# Designing a minibinder against an Erwiniaceae PepSY domain-containing protein

A histidine sits on a strand of this PepSY domain-containing protein from Erwiniaceae, offering a polar ring beside a phenylalanine and an isoleucine. An 83-residue minibinder is modelled across this patch and the nearby helices and loops. All structures and binding effects here are computational predictions, not measurements.

Target: MMNKFVQSIFLVMTMVAVSPAHAISAAHRAALERSGCDMQNEATWCDIHKTKTQNDAHRPAADSSKSTLEAQRSDIASFLQSRVVAQPKASAFAALVEHGFMRENDGDYFKITDRSAWHVLMTFNADGTVASATVK

Starting binder: SEELLNQQLRKLIEQMLAFQEMVREFTRMFTQMIEEAKEEGDPEALKALEKEKAAAIEKFFEQGQRYYSIYKEFEEKRLELLQ

Computed backbone of the complex, before any changes:
């Protein structure tokens, strides 16, 4: 029953071999938020050097049905308020993993979407519950 | 140049999204099995399931961190080219 999922996990784990590297995520996030661009549209119609308003004026009709960067941030923020804030660590971490986040450390979970890289930054109360959780 | 870098980055994002979805599905299935073990009152099965889930998730975190390191490196280089 459990073994076929474990076998699949082992196969995936053996396929990845890459060197660690340092990252600059703040400048990248700021550029995406300022321009309203994502990885898909930056190669075509969206210009990371323009403001979101300037880019929205050129948005193709086919792209308008996609989730916006703002919509993804709002979804994550809502999830944090309902499943993470004020919860015990174990419950909060499980909810984060279930919502697609990976742990960098106890106070920093991350995930990639088609629009951006997202971080959930957390602080904790002395009793082990989540005091704050913000999306960045 | 920039076009090649964008193509490589899109492929990496697709791989990361597929990996993240696999982890989400795995986690949901393990959570369901753990809930069933709790309802059946089988403490040995519960203990084994929680141990297996935790071990697998730690390996997933290691892989996810490696993916994310590469992603951040590519994004930094792409932003430099766009300046």
């Amino acid at each position: 029953m459990m073994n076929k999922f474990v076998q699949s996990i082992f196969l995936v784990m053996t396929m990845v071999a890459v060197s660690p590297a340092h990252a600059i995520s703040a400048a990248h996030r700021a550029a995406l938020e300022r321009s309203g661009c994502d990885m898909q549209n930056e190669a075509t119609w969206c210009d990371i050097h323009k403001t979101k308003t300037q880019n929205d004026a050129h948005r193709p009709a086919a792209d308008s049905s996609k989730s916006t960067l703002e919509a993804q941030r709002s979804d994550i923020a809502s999830f944090l308020q309902s499943r993470v804030v004020a919860q015990p660590k174990a419950s909060a971490f499980a909810a984060l993993v279930e919502h697609g986040f990976m742990r960098e450390n106890d106070g920093d979970y991350f995930k990639i979407t088609d629009r951006s890289a997202w971080h959930v930054l957390m602080t904790f109360n002395a009793d082990g519950t989540v005091a704050s959780a913000t999306v960045k | 140049s920039e076009e090649l870098l964008n193509q490589q980055l899109r492929k990496l994002i697709e791989q990361m999204l597929a990996f993240q979805e696999m982890v989400r599905e795995f986690t949901r299935m393990f959570t369901q099995m753990i809930e069933e073990a709790k309802e059946e009152g089988d403490p040995e099965a519960l203990k084994a399931l929680e141990k297996e889930k935790a071990a697998a998730i730690e390996k997933f975190f290691e892989q996810g961190q490696r993916y994310y390191s590469i992603y951040k490196e590519f994004e930094e280089k792409r932003l430099e080219l766009l300046q």

Each trial modifies the best design so far, called the parent. Residues belong to the binder unless marked as the target's.

## The helical edge and the strand face

Trial 1 puts leucine in place of Glu2, arginine in place of Thr31 and leucine in place of Ala56. The set enhances predicted affinity and is kept. None of the old residues has a steady contact, nor do the new leucines, but Arg31 forms a salt bridge with target Glu98. That charge pair is a plausible cause, though it is not tested alone.

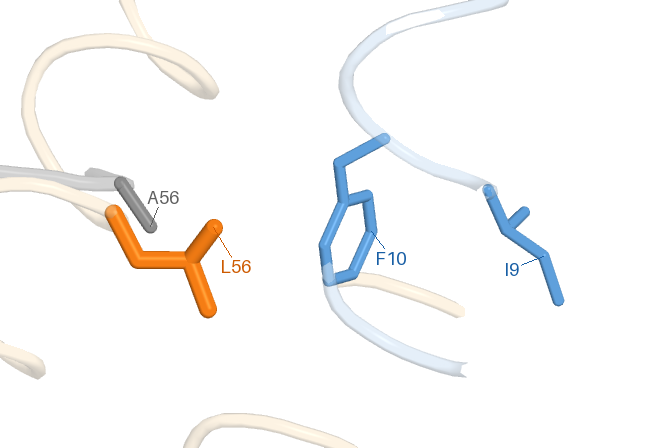
Leucine in place of Ala56 near target Ile9 and Phe10, with the old side chain gray, the new one orange and the target blue. In every panel, a dashed line is a polar contact in that particular model; the text counts only contacts that most of the models share.

Trial 2 has methionine in place of Phe30 and phenylalanine in place of Tyr68. The predicted verdict is impaired binding. Position 30 loses its contact with target Met2. Phe68 still lies against target Phe110 and His119, but has no hydroxyl to hydrogen-bond with the histidine. Either loss could matter.

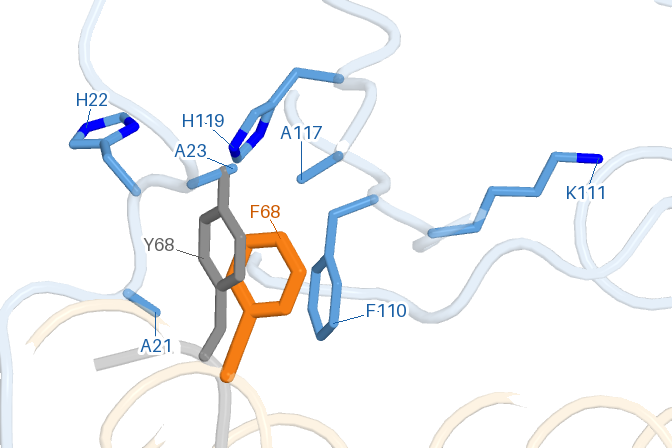
Phenylalanine in place of Tyr68, near target Phe110 and His119.

Trial 3, with glycine in place of Ile57 and tyrosine in place of Leu79, is a worse predicted binder than the parent. Tyr79 keeps leucine's contact with target His28 and adds others, including a hydrogen bond to the target's Ala27 backbone. However, Phe61 leaves target Val97 and Met102, and Gln65 loses its bond to the target's Arg103 backbone. Position 57 makes no steady contact, but glycine may weaken its helix.

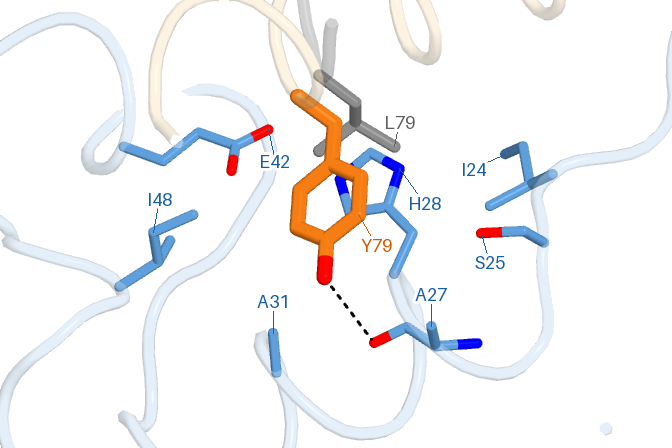
Tyrosine in place of Leu79, near target Ala27, His28 and Ile48.

Trial 4 combines serine in place of Phe19 with phenylalanine in place of Ile70, and badly underperforms the parent in the prediction. Phe19 rests on target Met13 and Met102, and Ile70 on target Val18, whereas the variant cannot be placed reliably. Lost nonpolar burial at 19 or crowding at 70 could be responsible.

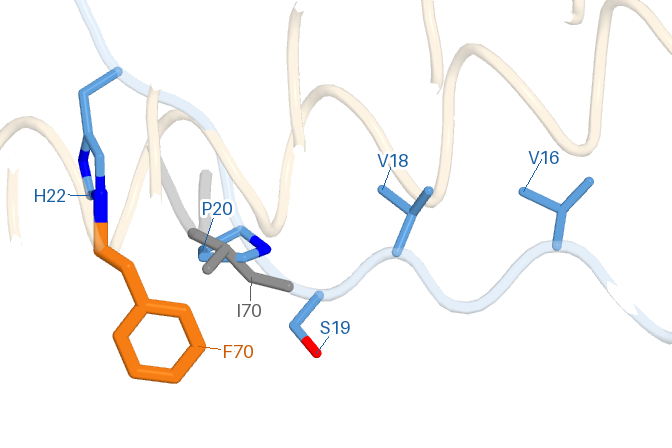
Phenylalanine in place of Ile70, near target Val16, Val18 and Pro20.

## Around the target's N-terminal helix

Trial 5 puts leucine in place of Phe60, which raises predicted affinity and is carried forward. Phenylalanine only grazes target Met102, and leucine has no steady contact, while Gln20 takes over from Val23 against that methionine. The smaller side chain may let the helices settle better.

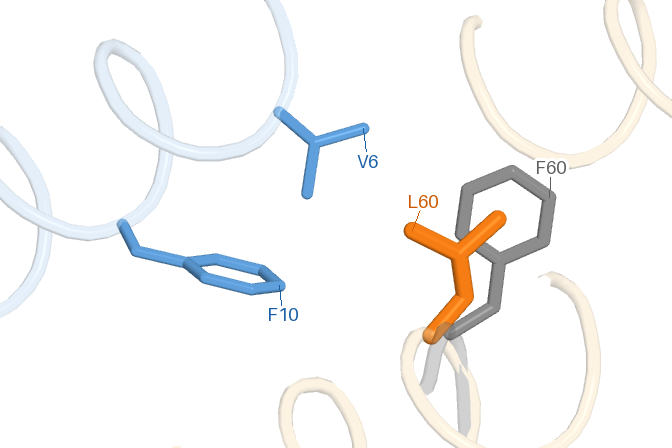
Leucine in place of Phe60 near target Val6 and Phe10, with the old binder overlaid on the new pose.

With phenylalanine in place of Met22 and leucine in place of Ile57, trial 6 is expected to improve binding and becomes the parent. The pose moves, and position 22 trades target Phe5 for target Ile9, a suitable nonpolar partner for a ring. Position 57 stays out of contact, though leucine generally favors a helix more than isoleucine does.

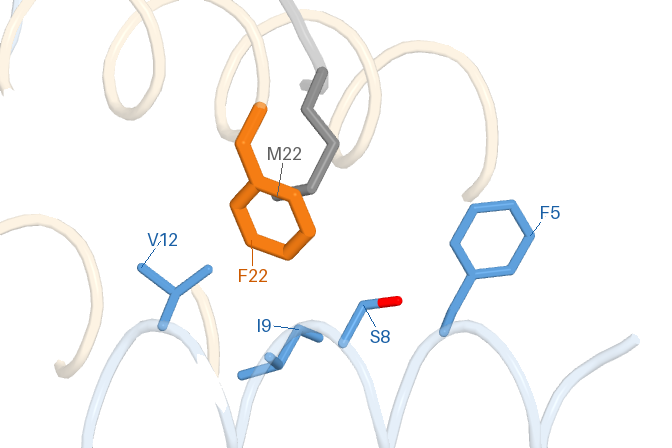
Phenylalanine in place of Met22, near target Phe5, Ile9 and Val12.

Trial 7, with glutamine in place of both Leu60 and Glu73, gives a poorer predicted binder. Position 60 goes from brushing target Ile9 to brushing target Met102, and 73 has no steady partner either way. These contacts explain little, although a polar amide may fit poorly in such nonpolar surroundings.

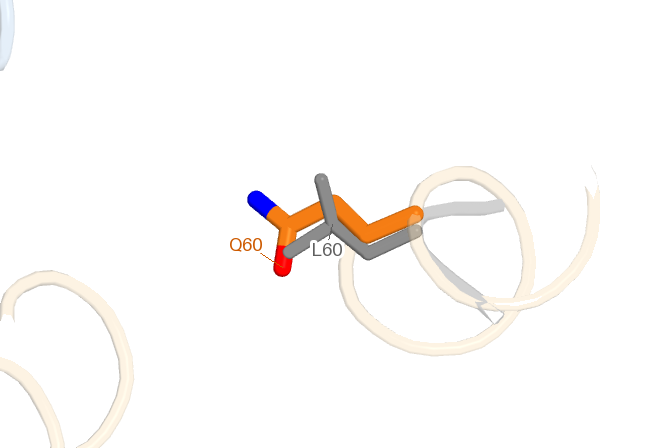
Glutamine in place of Leu60, with the old binder overlaid on the new pose and no target residue close enough to draw.

## The strands and the acidic rim

Trial 8 has serine in place of Tyr68 and glutamate in place of Tyr71, and its predicted standing is far below the parent's. Between them, the tyrosines cover target Phe110, Ile112, Ala117 and His119. Without them no dependable pose emerges, suggesting that this patch needs some hydrophobic cover.

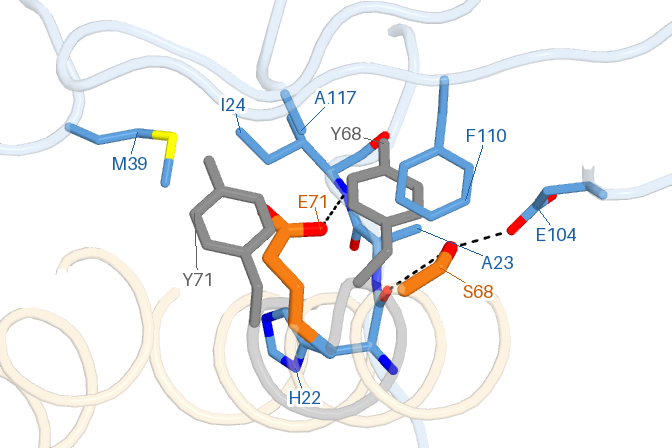
Serine in place of Tyr68 and glutamate in place of Tyr71, near target Phe110 and Ala117.

Trial 9 puts glutamine in place of Arg24 and serine in place of Thr27. The pair enhances modelled affinity and is retained. Gln24 preserves arginine's hydrogen bond to the target's Glu98 backbone and extends its packing from target Gly100 to Glu98 and His99. Ser27 only skims target Val97, which threonine rests on, and Arg28 gains a bond to the Glu98 backbone. Smaller residues may allow a closer fit here.

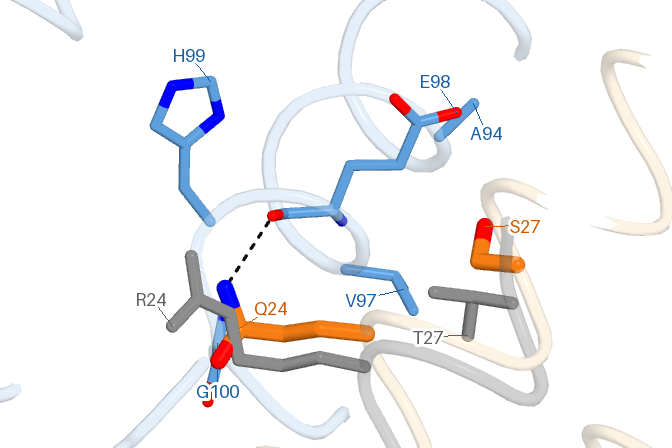
Glutamine in place of Arg24 and serine in place of Thr27, near target Val97, Glu98 and His99.

For trial 10, threonine in place of Val23 and leucine in place of Tyr68, the forecast is weaker binding. Thr23 meets target Met102 more firmly than valine does, but sets a hydroxyl beside a nonpolar group. Leu68 keeps only target Phe110, and Phe22 leaves target Ile9. New contacts from Gln65 and Lys72 to target Glu104 apparently do not compensate.

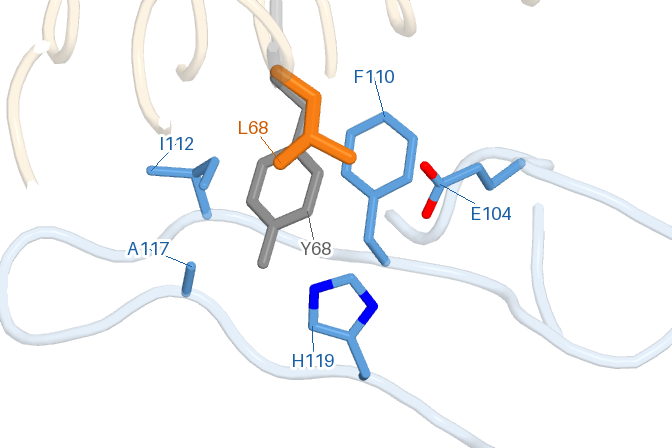
Leucine in place of Tyr68, near target Phe110, Ile112 and His119.

Trial 11 carries glutamine in place of Phe26, arginine in place of Gln65 and leucine in place of Tyr68. It is about as good a predicted binder as the parent, which stays. Position 26 has no steady contact before or after, and Leu68 again keeps only target Phe110. Arg65 retains the backbone bond to target Arg103 and adds packing on target Glu104 and Phe110, perhaps offsetting tyrosine's loss.

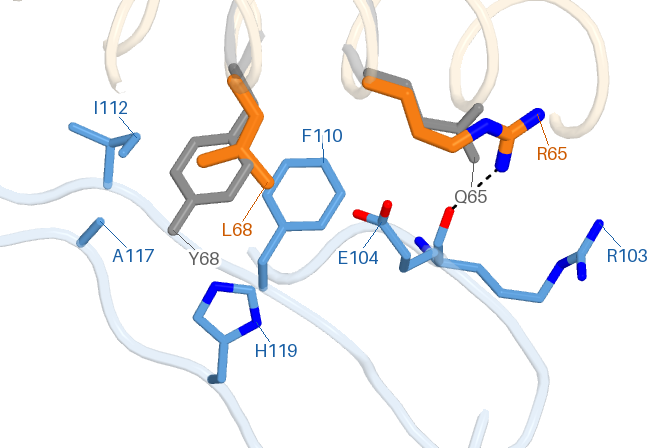
Leucine in place of Tyr68 and arginine in place of Gln65 near target Arg103 and Phe110, with the old binder overlaid on the new pose.

Trial 12, isoleucine in place of Arg28 and alanine in place of Lys47, roughly matches the parent in the prediction and is not kept. Ile28 still leans on target Glu98 without arginine's backbone bond, so that bond seems dispensable. Position 47 has no steady contact in either form.

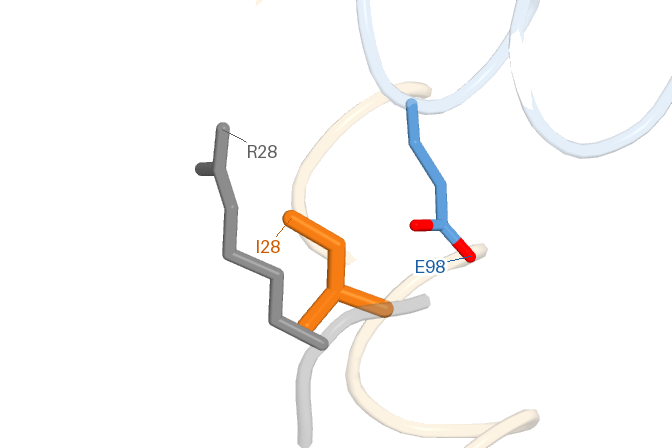
Isoleucine in place of Arg28, beside target Glu98.

## The flanks and the central hydrophobic patch

Trial 13 puts tyrosine in place of Phe22 and alanine in place of Leu82, and is about neutral for predicted affinity. The ring leaves target Ile9 and hydrogen-bonds to the backbone of target Met15 and Val16, while Ala82 gives up target Leu32. The parent stands.

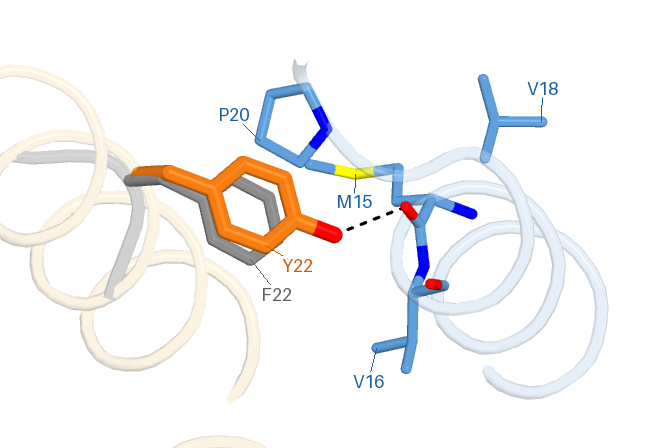
Tyrosine in place of Phe22 near target Met15, Val16 and Pro20, with the old binder overlaid on the new pose.

With serine in place of Met16 and leucine in place of Tyr68, trial 14 is expected to bring little change, and is set aside. Ser16 nearly loses methionine's hold on target Ile112. Leu68 reaches that isoleucine along with target Glu104 and Phe110, but not His119. Tyrosine's hydrogen bond thus appears nonessential.

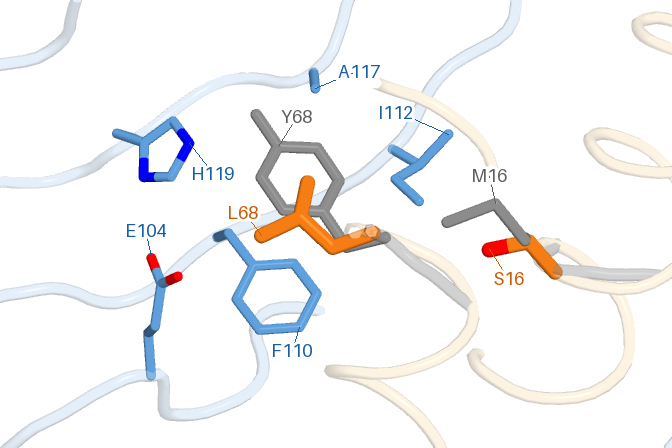
Leucine in place of Tyr68 and serine in place of Met16 near target Phe110 and Ile112, with the old binder overlaid on the new pose.

Trial 15, alanine in place of Leu82 alone, is predicted to bind about as well as the parent, which remains. Packing on target Leu32 gives way to a bond from the binder's backbone to target His49, so this end seems not to need a large side chain.

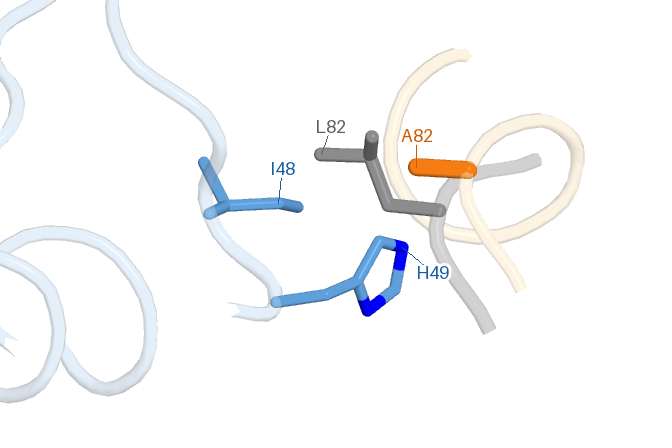
Alanine in place of Leu82 near target Ile48 and His49, with the old binder overlaid on the new pose.

Trial 16, tyrosine in place of Phe19, comes out level with the parent in the model and is not adopted. The ring loses target Met13 but keeps Met102, and the hydroxyl gains no bond to the target.

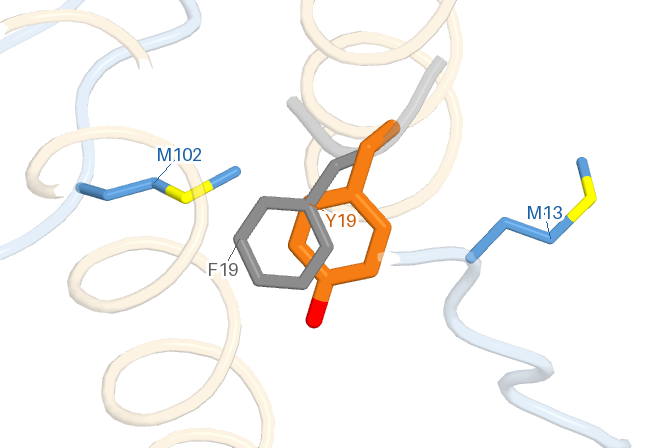
Tyrosine in place of Phe19, near target Met13 and Met102.

Trial 17 puts aspartate in place of Leu17 and phenylalanine in place of Tyr71, reducing predicted affinity. Phe71 keeps target Ile112 and Ala117, whereas Asp17 loses target Thr113 and Tyr68 slips off Ala117. Aspartate, charged and poor in helices, is the likelier culprit, though it is not isolated.

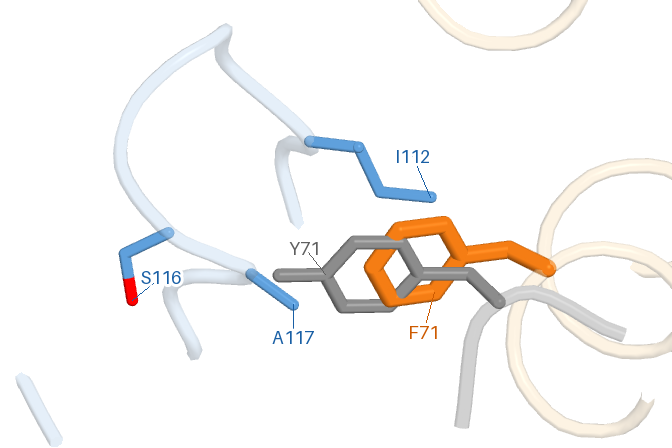
Phenylalanine in place of Tyr71, near target Ile112 and Ala117.

For trial 18, glycine in place of Arg28 and methionine in place of Leu60, the computed verdict is impairment. Gly28 loses target Glu98 altogether and may loosen its helix. In this parent Leu60 rests on target Phe10, while Met60 merely grazes target Met102. Either change could contribute.

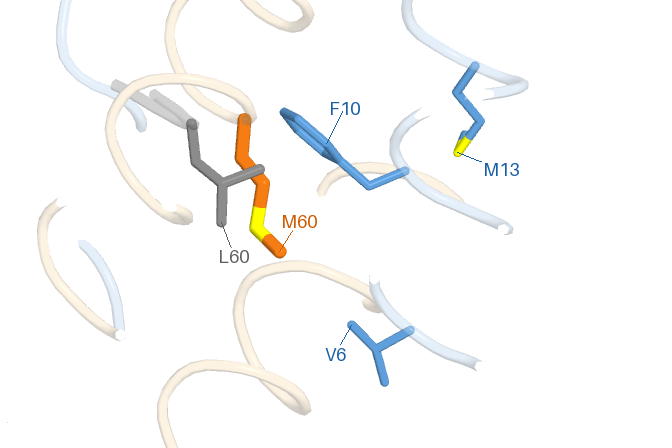
Methionine in place of Leu60, near target Val6, Phe10 and Met13.

Trial 19, arginine in place of Gln65 alone, is about as good a predicted binder as the parent and is not kept. The backbone bond to target Arg103 survives. Added packing on target Glu104 and Phe110 may be cancelled by repulsion between the two arginines.

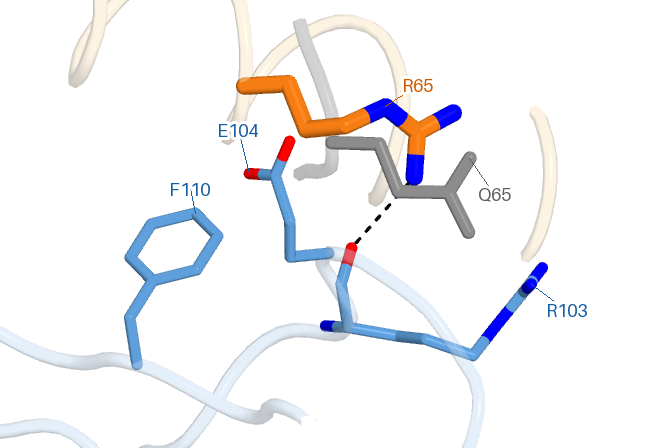
Arginine in place of Gln65, near target Arg103, Glu104 and Phe110.

## The whole interface

The best design comes from trial 9 and is predicted to bind far better than the start, with a confidently modelled interface. It carries the substitutions Leu2, Phe22, Gln24, Ser27, Arg31, Leu56, Leu57 and Leu60.

Final binder: SLELLNQQLRKLIEQMLAFQEFVQEFSRMFRQMIEEAKEEGDPEALKALEKEKAALLEKLFEQGQRYYSIYKEFEEKRLELLQ

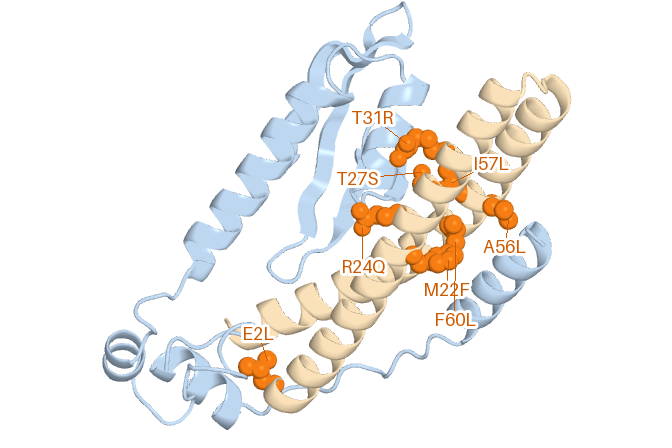
The final complex, with the target pale blue, the binder pale orange and side chains changed from the start as orange spheres.

The predictions favor a nonpolar center: aromatic rings at 19 and 61 against target Met102, Leu17 against target Thr113, and tyrosines at 68 and 71 over the target's Phe110, Ile112 and Ala117. Leucine at 68 is tolerated in some combinations but never comes out ahead. Along the target's N-terminal helix, the best design uses Phe22 and Leu60, with leucine preferred to phenylalanine at 60.

At the rim, the favored design has Gln24, Arg28 and Arg31 around target Glu98, with a small residue at 27. Glu58 pairs with target Arg103, while Gln20 and Gln65 bond to the target's backbone.

The predictions argue against glycine within the helices and against small or charged replacements for the central hydrophobic residues, though these warnings all come from combined substitutions. Extra contacts alone do not guarantee a predicted gain.